The target is a bacterial ATP synthase subunit F, or possibly one domain of it.

Target sequence: MNKIYLIGDMHTVSAFRLAGVAGVVSDKTGVADCLEDVIAKGDAGIVAITSELAREIQEKITAMALSGALPVIVEIPGIDDAEGFGMSALGYVSEALGIAL

The site was a largely hydrophobic surface formed by several helices, strands and loops. The starting design, a 94-residue minibinder, met it mainly with its second and third helices.

Starting binder sequence: SEEEELMEELDEVVEYLRRVGRENGLDPVSVAKVANVLISLKVPLMLGMILVESGNEVASAVGESYLKDGKKAAKEVIKLVRKFLEEVEEAAAQ

Computed backbone of the complex, before any changes:
Amino acid sequence: MNKIYLIGDMHTVSAFRLAGVAGVVSDKTGVADCLEDVIAKGDAGIVAITSELAREIQEKITAMALSGALPVIVEIPGIDDAEGFGMSALGYVSEALGIAL
Amino acid sequence: SEEEELMEELDEVVEYLRRVGRENGLDPVSVAKVANVLISLKVPLMLGMILVESGNEVASAVGESYLKDGKKAAKEVIKLVRKFLEEVEEAAAQ
């Protein structure tokens, strides 16, 4: 079974829990351990991590993406993130492909 | 639904990207980065739908924001990636 897990700050996780989505509250110091714990459950297909926390473990996220390892790690904005998406998916793809926007 | 159709198209574009990448020797790191973004774009759509359908006002408002941003991002990225891949195939046919 492939499940979606959320790792984020309390406000974001609380909003998702109101909708019945499993979430783990973490901070910058704990997010690496939280990710490892979710991976160890063995049923994660996708782990969504709020942008601020994802930045703390960006190297691991990139390494997992390159290896094709499951779960897929996805960065999302937290509900208190005033900037919304910190980096445009379009801009990231354009850079990876060497395309000028 | 539009969200479901976009998620299916994202999967199709991942397969297209991987095929063209193999056939044309595209940089495997670049292919992996783009594939990951395409797969990741399904997540705001899935979470947004769950949140909107929850029946809770706070959750629904968050869900609508995720769906709005997610659909826009998915459409734009799909268009960019398809155009790039079509150009790669066009160049290879010459």

All structures and binding effects were computed, not measured. Each round made a substitution in the baseline, the best design up to that point, and was compared with it.

## Round 1: S30A

The binder's Ser30, in helix 2, formed a hydrogen bond to the backbone of the target's Ala96. The predicted call for S30A was binding essentially unchanged, and the baseline stood. Alanine lost the bond and only grazed Ala96, which suggested that the bond had contributed little.

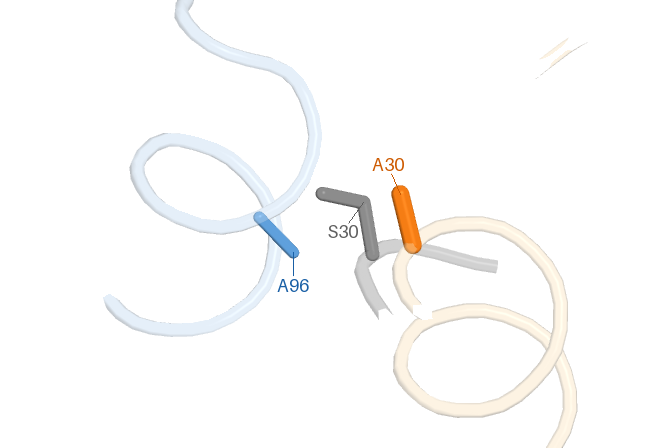
S30A beside the target's Ala96, with the old side chain gray, the new one orange and target residues blue. These views use one predicted model apiece and draw its polar contacts as dashes; the text follows the consensus of the predictions, so the two can differ.

## Round 2: A32D

The binder's Ala32, in helix 2, had no consistent contact with the target. Here A32D lowered predicted binding and was dropped. Aspartate found no partner either, and the binder's Asn36 lost contact with the target's Ala65. An unpaired charge near the target's nonpolar Ala65 and Leu66 may have been the cost.

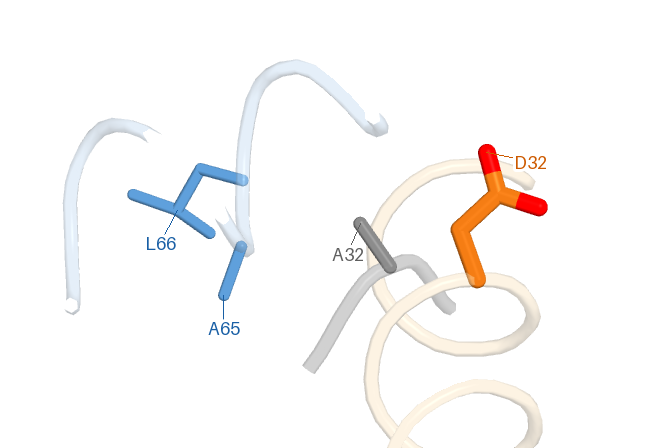
A32D with the target's Ala65 and Leu66.

## Round 3: D69H

The binder's Asp69, in helix 3, lay against the target's Phe85. On this prediction, D69H made binding much stronger, and the variant became the baseline. Histidine contacted the target's Ala82 and Glu83 instead. The binder's Leu41 now reached Phe85, its Val43 met the target's Ile76, and its Asn36 hydrogen-bonded to the target's Ile73 backbone, though its Tyr66 and Leu80 lost some contact. Removing a negative charge near Glu83 and the Phe85 ring probably let the surfaces settle together better.

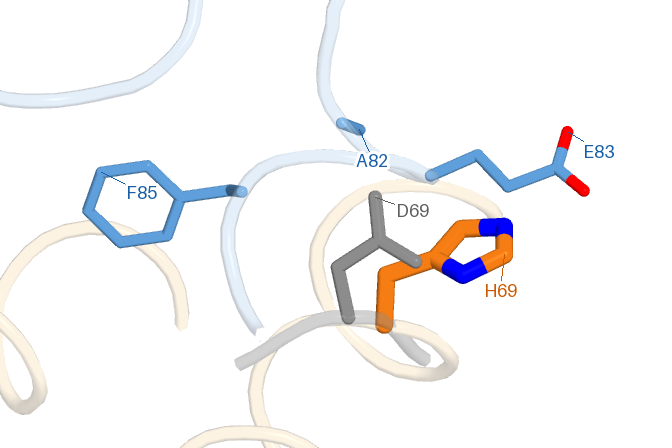
D69H with the target's Ala82, Glu83 and Phe85.

## Round 4: N36D

The binder's Asn36, in helix 2, held that hydrogen bond to the target's Ile73 backbone. With N36D, affinity was expected to hold roughly steady, so asparagine stayed. Aspartate kept no regular target contact. The binder's Val37, Pro44 and Leu47 gained contacts while its Ala32, Ser40 and Leu41 lost some. Either the bond was worth little or the repacking made up for it.

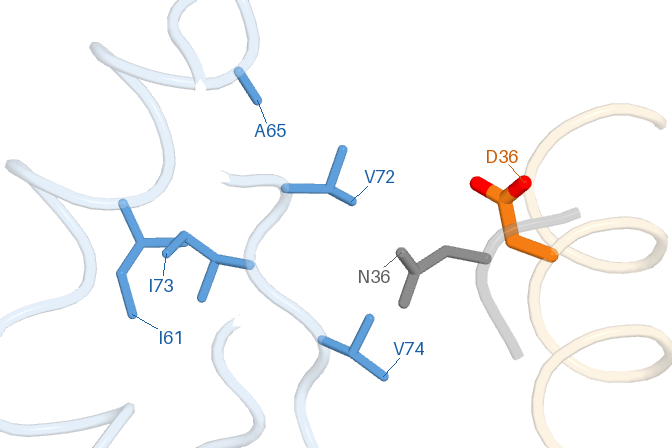
N36D with the target's Ile61, Ala65, Val72, Ile73 and Val74.

## Round 5: V43L

The binder's Val43, in helix 2, rested on the target's strand residues Val74 and Ile76. In the V43L variant, the modelled hold on the target was much weaker, and valine was retained. Leucine also reached the target's Ile46 and Ala48, but the binder's Asn36 lost its hydrogen bond, and its Pro44 and Tyr66 lost the target's Ile76 and Gly78, respectively. The longer side chain probably propped the helix away from the sheet.

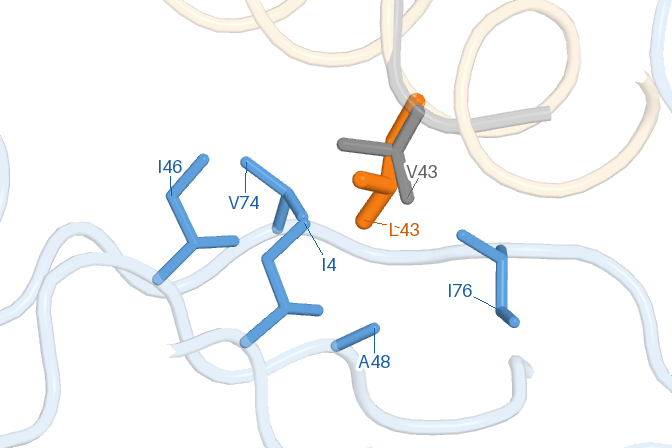
V43L with the target's Ile4, Ile46, Ala48, Val74 and Ile76.

## Round 6: F84L

The binder's Phe84, in helix 3, covered the target's Leu97 and Ile99. In this binder, F84L sharply reduced predicted binding and was set aside. Leucine touched only Leu97. The binder's Leu26 and Asp27 picked up contacts at the target's C-terminus, while its Ala32, Lys33 and Asn36 lost some. The broad aromatic ring seemed necessary to span this hydrophobic patch.

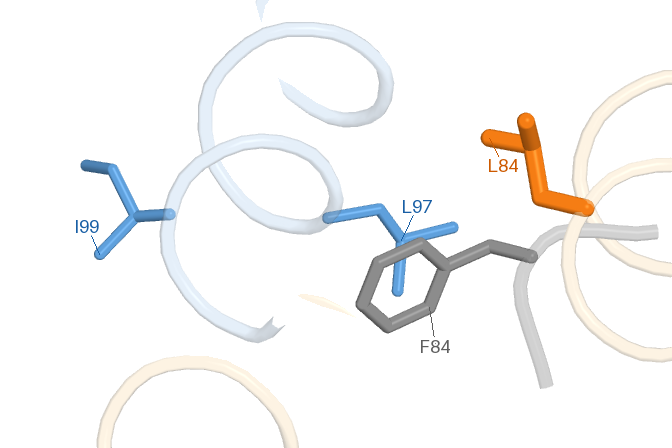
F84L with the target's Leu97 and Ile99.

## Round 7: V58K

The binder's Val58, in helix 3, sat against the target's Leu18. The computed call for V58K was weakened binding, leaving the baseline in place. Lysine made no lasting target contact. Its flexible, charged side chain probably favored solvent, giving up a small hydrophobic contact for nothing in return.

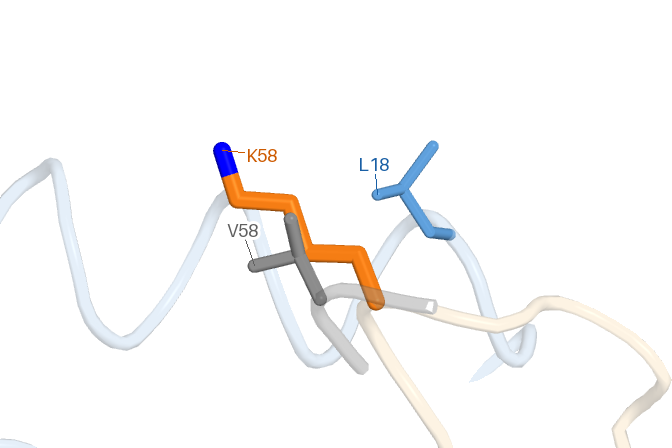
V58K with the target's Leu18.

## Round 8: E76S

The binder's Glu76, in helix 3, touched the target's Leu90. Here E76S raised predicted binding and joined D69H in the baseline. Serine still touched Leu90 and nothing shifted elsewhere, so the contacts did not explain the gain. A small neutral residue may simply have cost less than a carboxylate to hold beside a leucine.

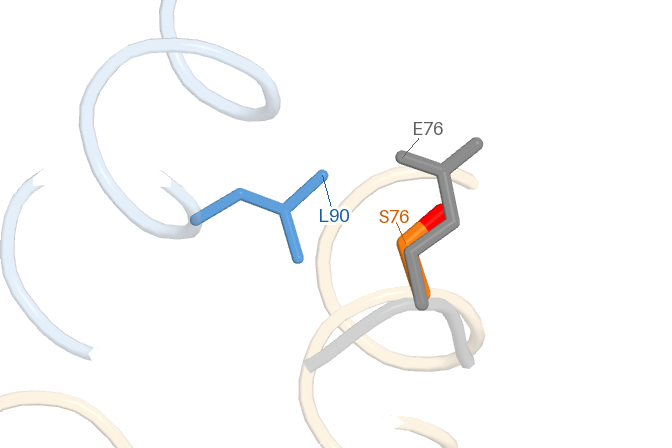
E76S with the target's Leu90.

## Round 9: L51Y

The binder's Leu51, in helix 2, nestled against the target's Phe16 and Ala19. On this prediction, L51Y made binding much weaker, and it was not kept. Tyrosine hydrogen-bonded to the backbone of the target's Ala15 and Phe16 and leaned on Ala15 and Ala19, and the binder's Ser40 gained a bond to the target's Glu75 backbone. However, the binder's Pro44, Ser54 and Asn56 lost contacts. The large ring probably displaced its neighbors from a spot that fitted leucine, a cost the new bonds did not repay.

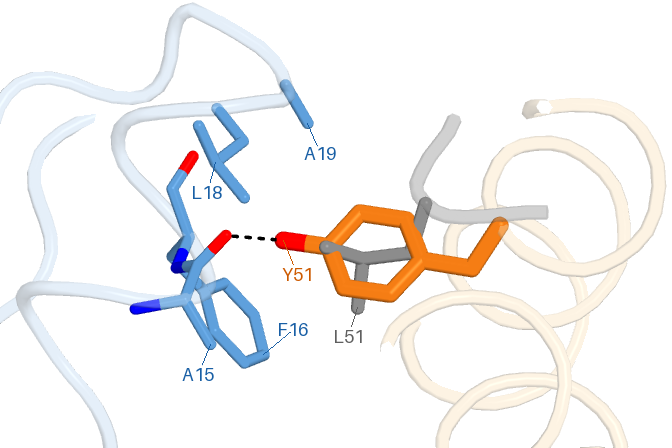
L51Y with the target's Ala15, Phe16, Leu18 and Ala19.

## Round 10: L51I

L51I replaced the same binder leucine, beside the target's Phe16 and Ala19, with its isomer. Should the binder carry it, affinity was expected to fall, so leucine remained. Isoleucine kept both contacts and the binder's Val62 gained the target's Ala15, but its Asn36, Asn56 and Tyr66 lost contacts. With size and hydrophobicity matched, shape was the likely cause, since isoleucine branches closer to the backbone.

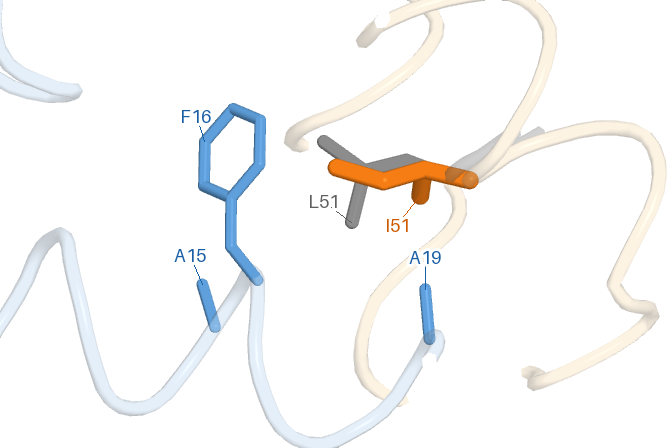
L51I with the target's Ala15, Phe16 and Ala19.

## Round 11: A59S

The binder's Ala59, in helix 3, lightly brushed the target's Ala15, Leu18 and Ala19. In the A59S variant, the computed hold on the target was far weaker, and alanine was kept. Serine hydrogen-bonded to the Ala15 backbone, while the binder's Val58 lost the target's Leu18 and its Ala32 lost the target's Ala65. Burying a hydroxyl in this nonpolar corner probably cost more than the bond returned.

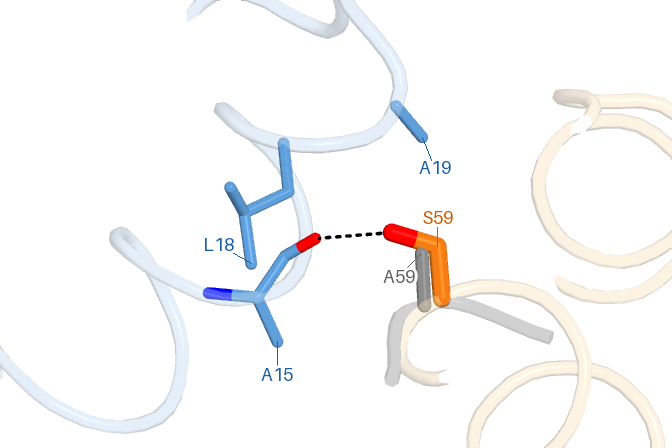
A59S with the target's Ala15, Leu18 and Ala19.

## Round 12: P44K

The binder's Pro44, within helix 2, contacted the target's Ile76. In this binder, P44K greatly reduced modelled binding and was discarded. Lysine touched the target's Pro77 instead, and the binder's Asn36, Val43 and Tyr66 lost contacts. Its charge was probably ill suited to the nonpolar surroundings of the target's Ile76, Pro77 and Phe85.

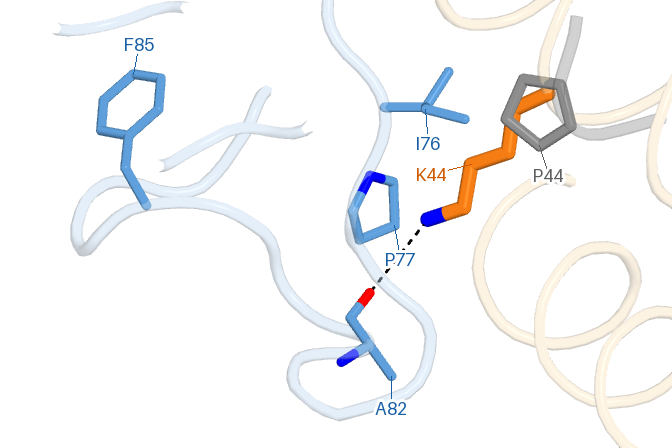
P44K with the target's Ile76, Pro77, Ala82 and Phe85.

## Round 13: P44M

P44M replaced the same binder proline, still against the target's Ile76. The predicted call was greatly improved binding, and Met44 entered the baseline alongside His69 and Ser76. Methionine contacted the target's Pro77 and Phe85. The binder's Ile39 gained the target's Val74 and its Ser40 hydrogen-bonded to the target's Glu75 backbone, though its Val43 and Leu51 lost some contact. Since lysine had also removed the proline, the gain likely depended on a long, uncharged side chain filling the space beside Phe85.

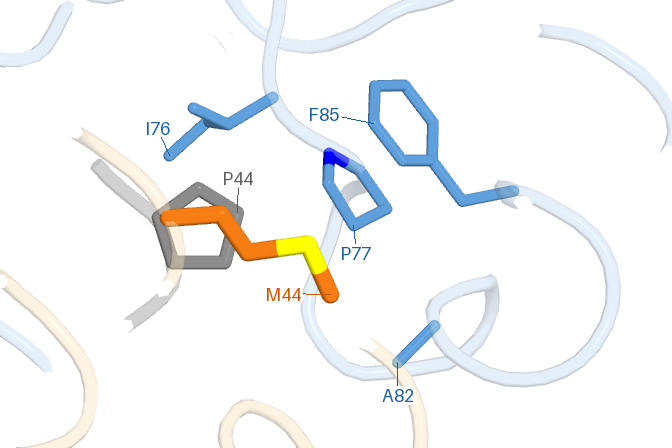
P44M with the target's Ile76, Pro77, Ala82 and Phe85.

## Round 14: S40T

The binder's Ser40, in helix 2, touched the target's Val74 and bonded to its Glu75 backbone. Here S40T lowered computed binding, so serine stayed. Threonine contacted Val74 and the target's Phe85 but lost the hydrogen bond. The binder's Ile39 came off Val74, while its Leu51 regained the target's Ala19. The extra methyl group may have crowded the strand and turned the hydroxyl from its partner.

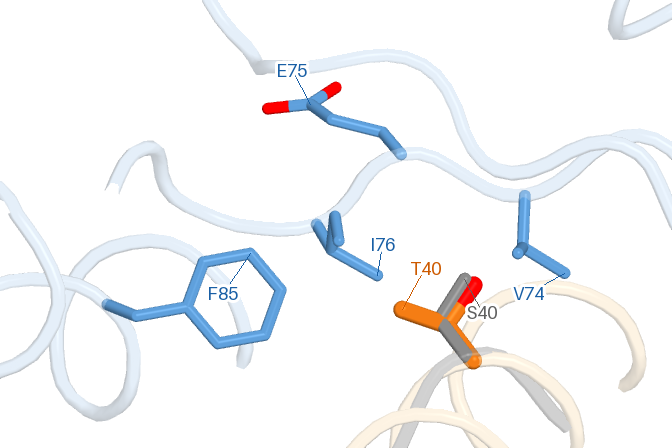
S40T with the target's Val74, Glu75, Ile76 and Phe85.

## Round 15: L51P

The binder's Leu51 now rested on the target's Phe16 alone. On this prediction, L51P made binding far weaker, and it was rejected. The variant could not be placed reliably on the target, so its contacts were unknown. Proline lacks a backbone amide hydrogen and probably distorted helix 2, besides removing the leucine's fit against Phe16.

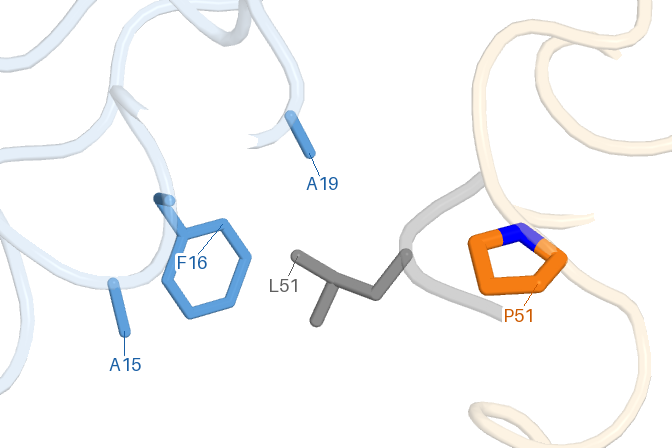
L51P laid onto the baseline's pose, with the target's Ala15, Phe16 and Ala19.

## Round 16: A73L

The binder's Ala73, in helix 3, just reached the target's Gly86. With A73L, affinity was expected to fall, and the baseline was kept. Leucine contacted the target's Phe85, Gly86, Ala89 and Leu90, and the binder's Leu26 and Asp27 gained the target's Ala100. Yet the binder's Leu41, Val77 and Leu80 lost Phe85, Ala89 and Leu90, respectively. The larger side chain apparently took over surface that its neighbors had already covered.

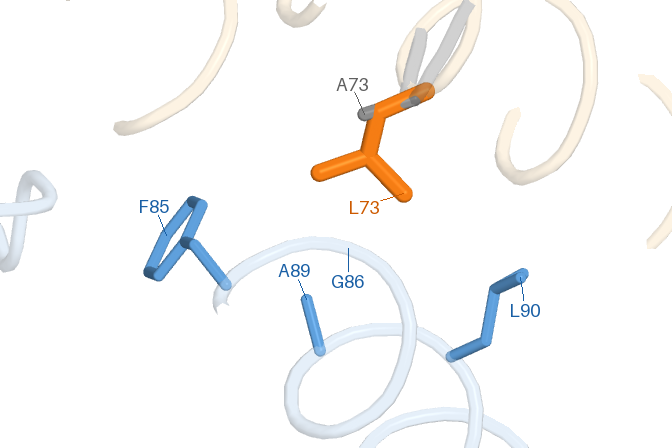
A73L with the target's Phe85, Gly86, Ala89 and Leu90.

## Round 17: V29I

The binder's Val29, in helix 2, skimmed the target's Thr62 and Leu66. In the V29I variant, the modelled hold on the target was about the same, and valine remained. Isoleucine touched those residues just as lightly, suggesting that the added carbon buried little surface.

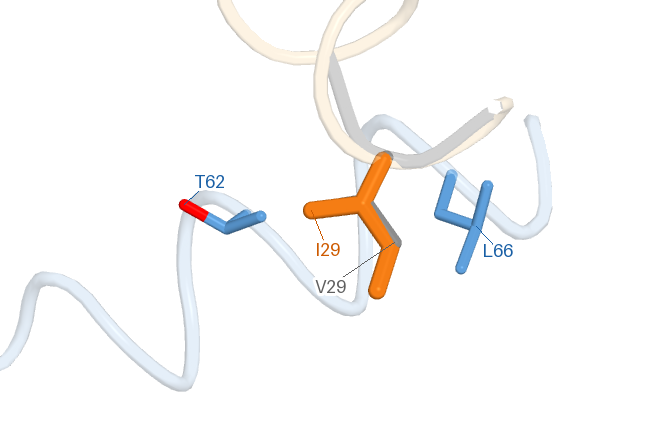
V29I with the target's Thr62 and Leu66.

## The final design

The best design carried P44M/D69H/E76S. It was predicted to bind far better than the starting design, with a confidently modelled interface.

Final binder sequence: SEEEELMEELDEVVEYLRRVGRENGLDPVSVAKVANVLISLKVMLMLGMILVESGNEVASAVGESYLKHGKKAAKSVIKLVRKFLEEVEEAAAQ

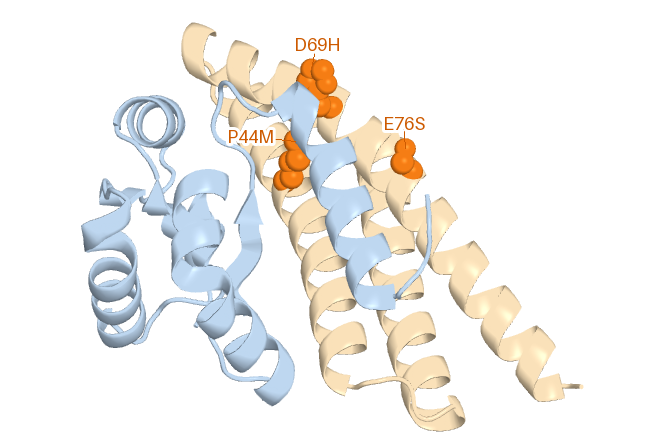
The final complex, with the target pale blue, the binder pale orange and the side chains changed from the start as orange spheres.

## What the target wanted

The predictions favored closely fitted hydrophobic side chains. On the binder, these were valine at 43 against the target's sheet, flexible methionine at 44 beside the target's Pro77 and Phe85, leucine at 51 on its Phe16, valine at 58 on its Leu18, and an aromatic ring at 84 across its Leu97 and Ile99. The binder's Val34, Val37, Leu47, Tyr66, Val77 and Leu80 also formed much of the interface, but were never varied.

Small residues were favored where the surfaces came close: serine at binder position 40 and alanine at 59 and 73. Replacing acidic residues helped twice, with histidine at 69 near the target's Glu83 and serine at 76 beside its Leu90. Binder positions 29, 30 and 36 tolerated the substitutions tried.

The predictions argued against new charges at binder positions 32, 44 and 58, extra bulk at 40, 43, 51 and 73, a hydroxyl at 59, a smaller residue at 84, and isoleucine or proline at 51. Added contacts or hydrogen bonds did not raise predicted binding by themselves, and several substitutions that made them lost ground as neighboring residues came away from the target.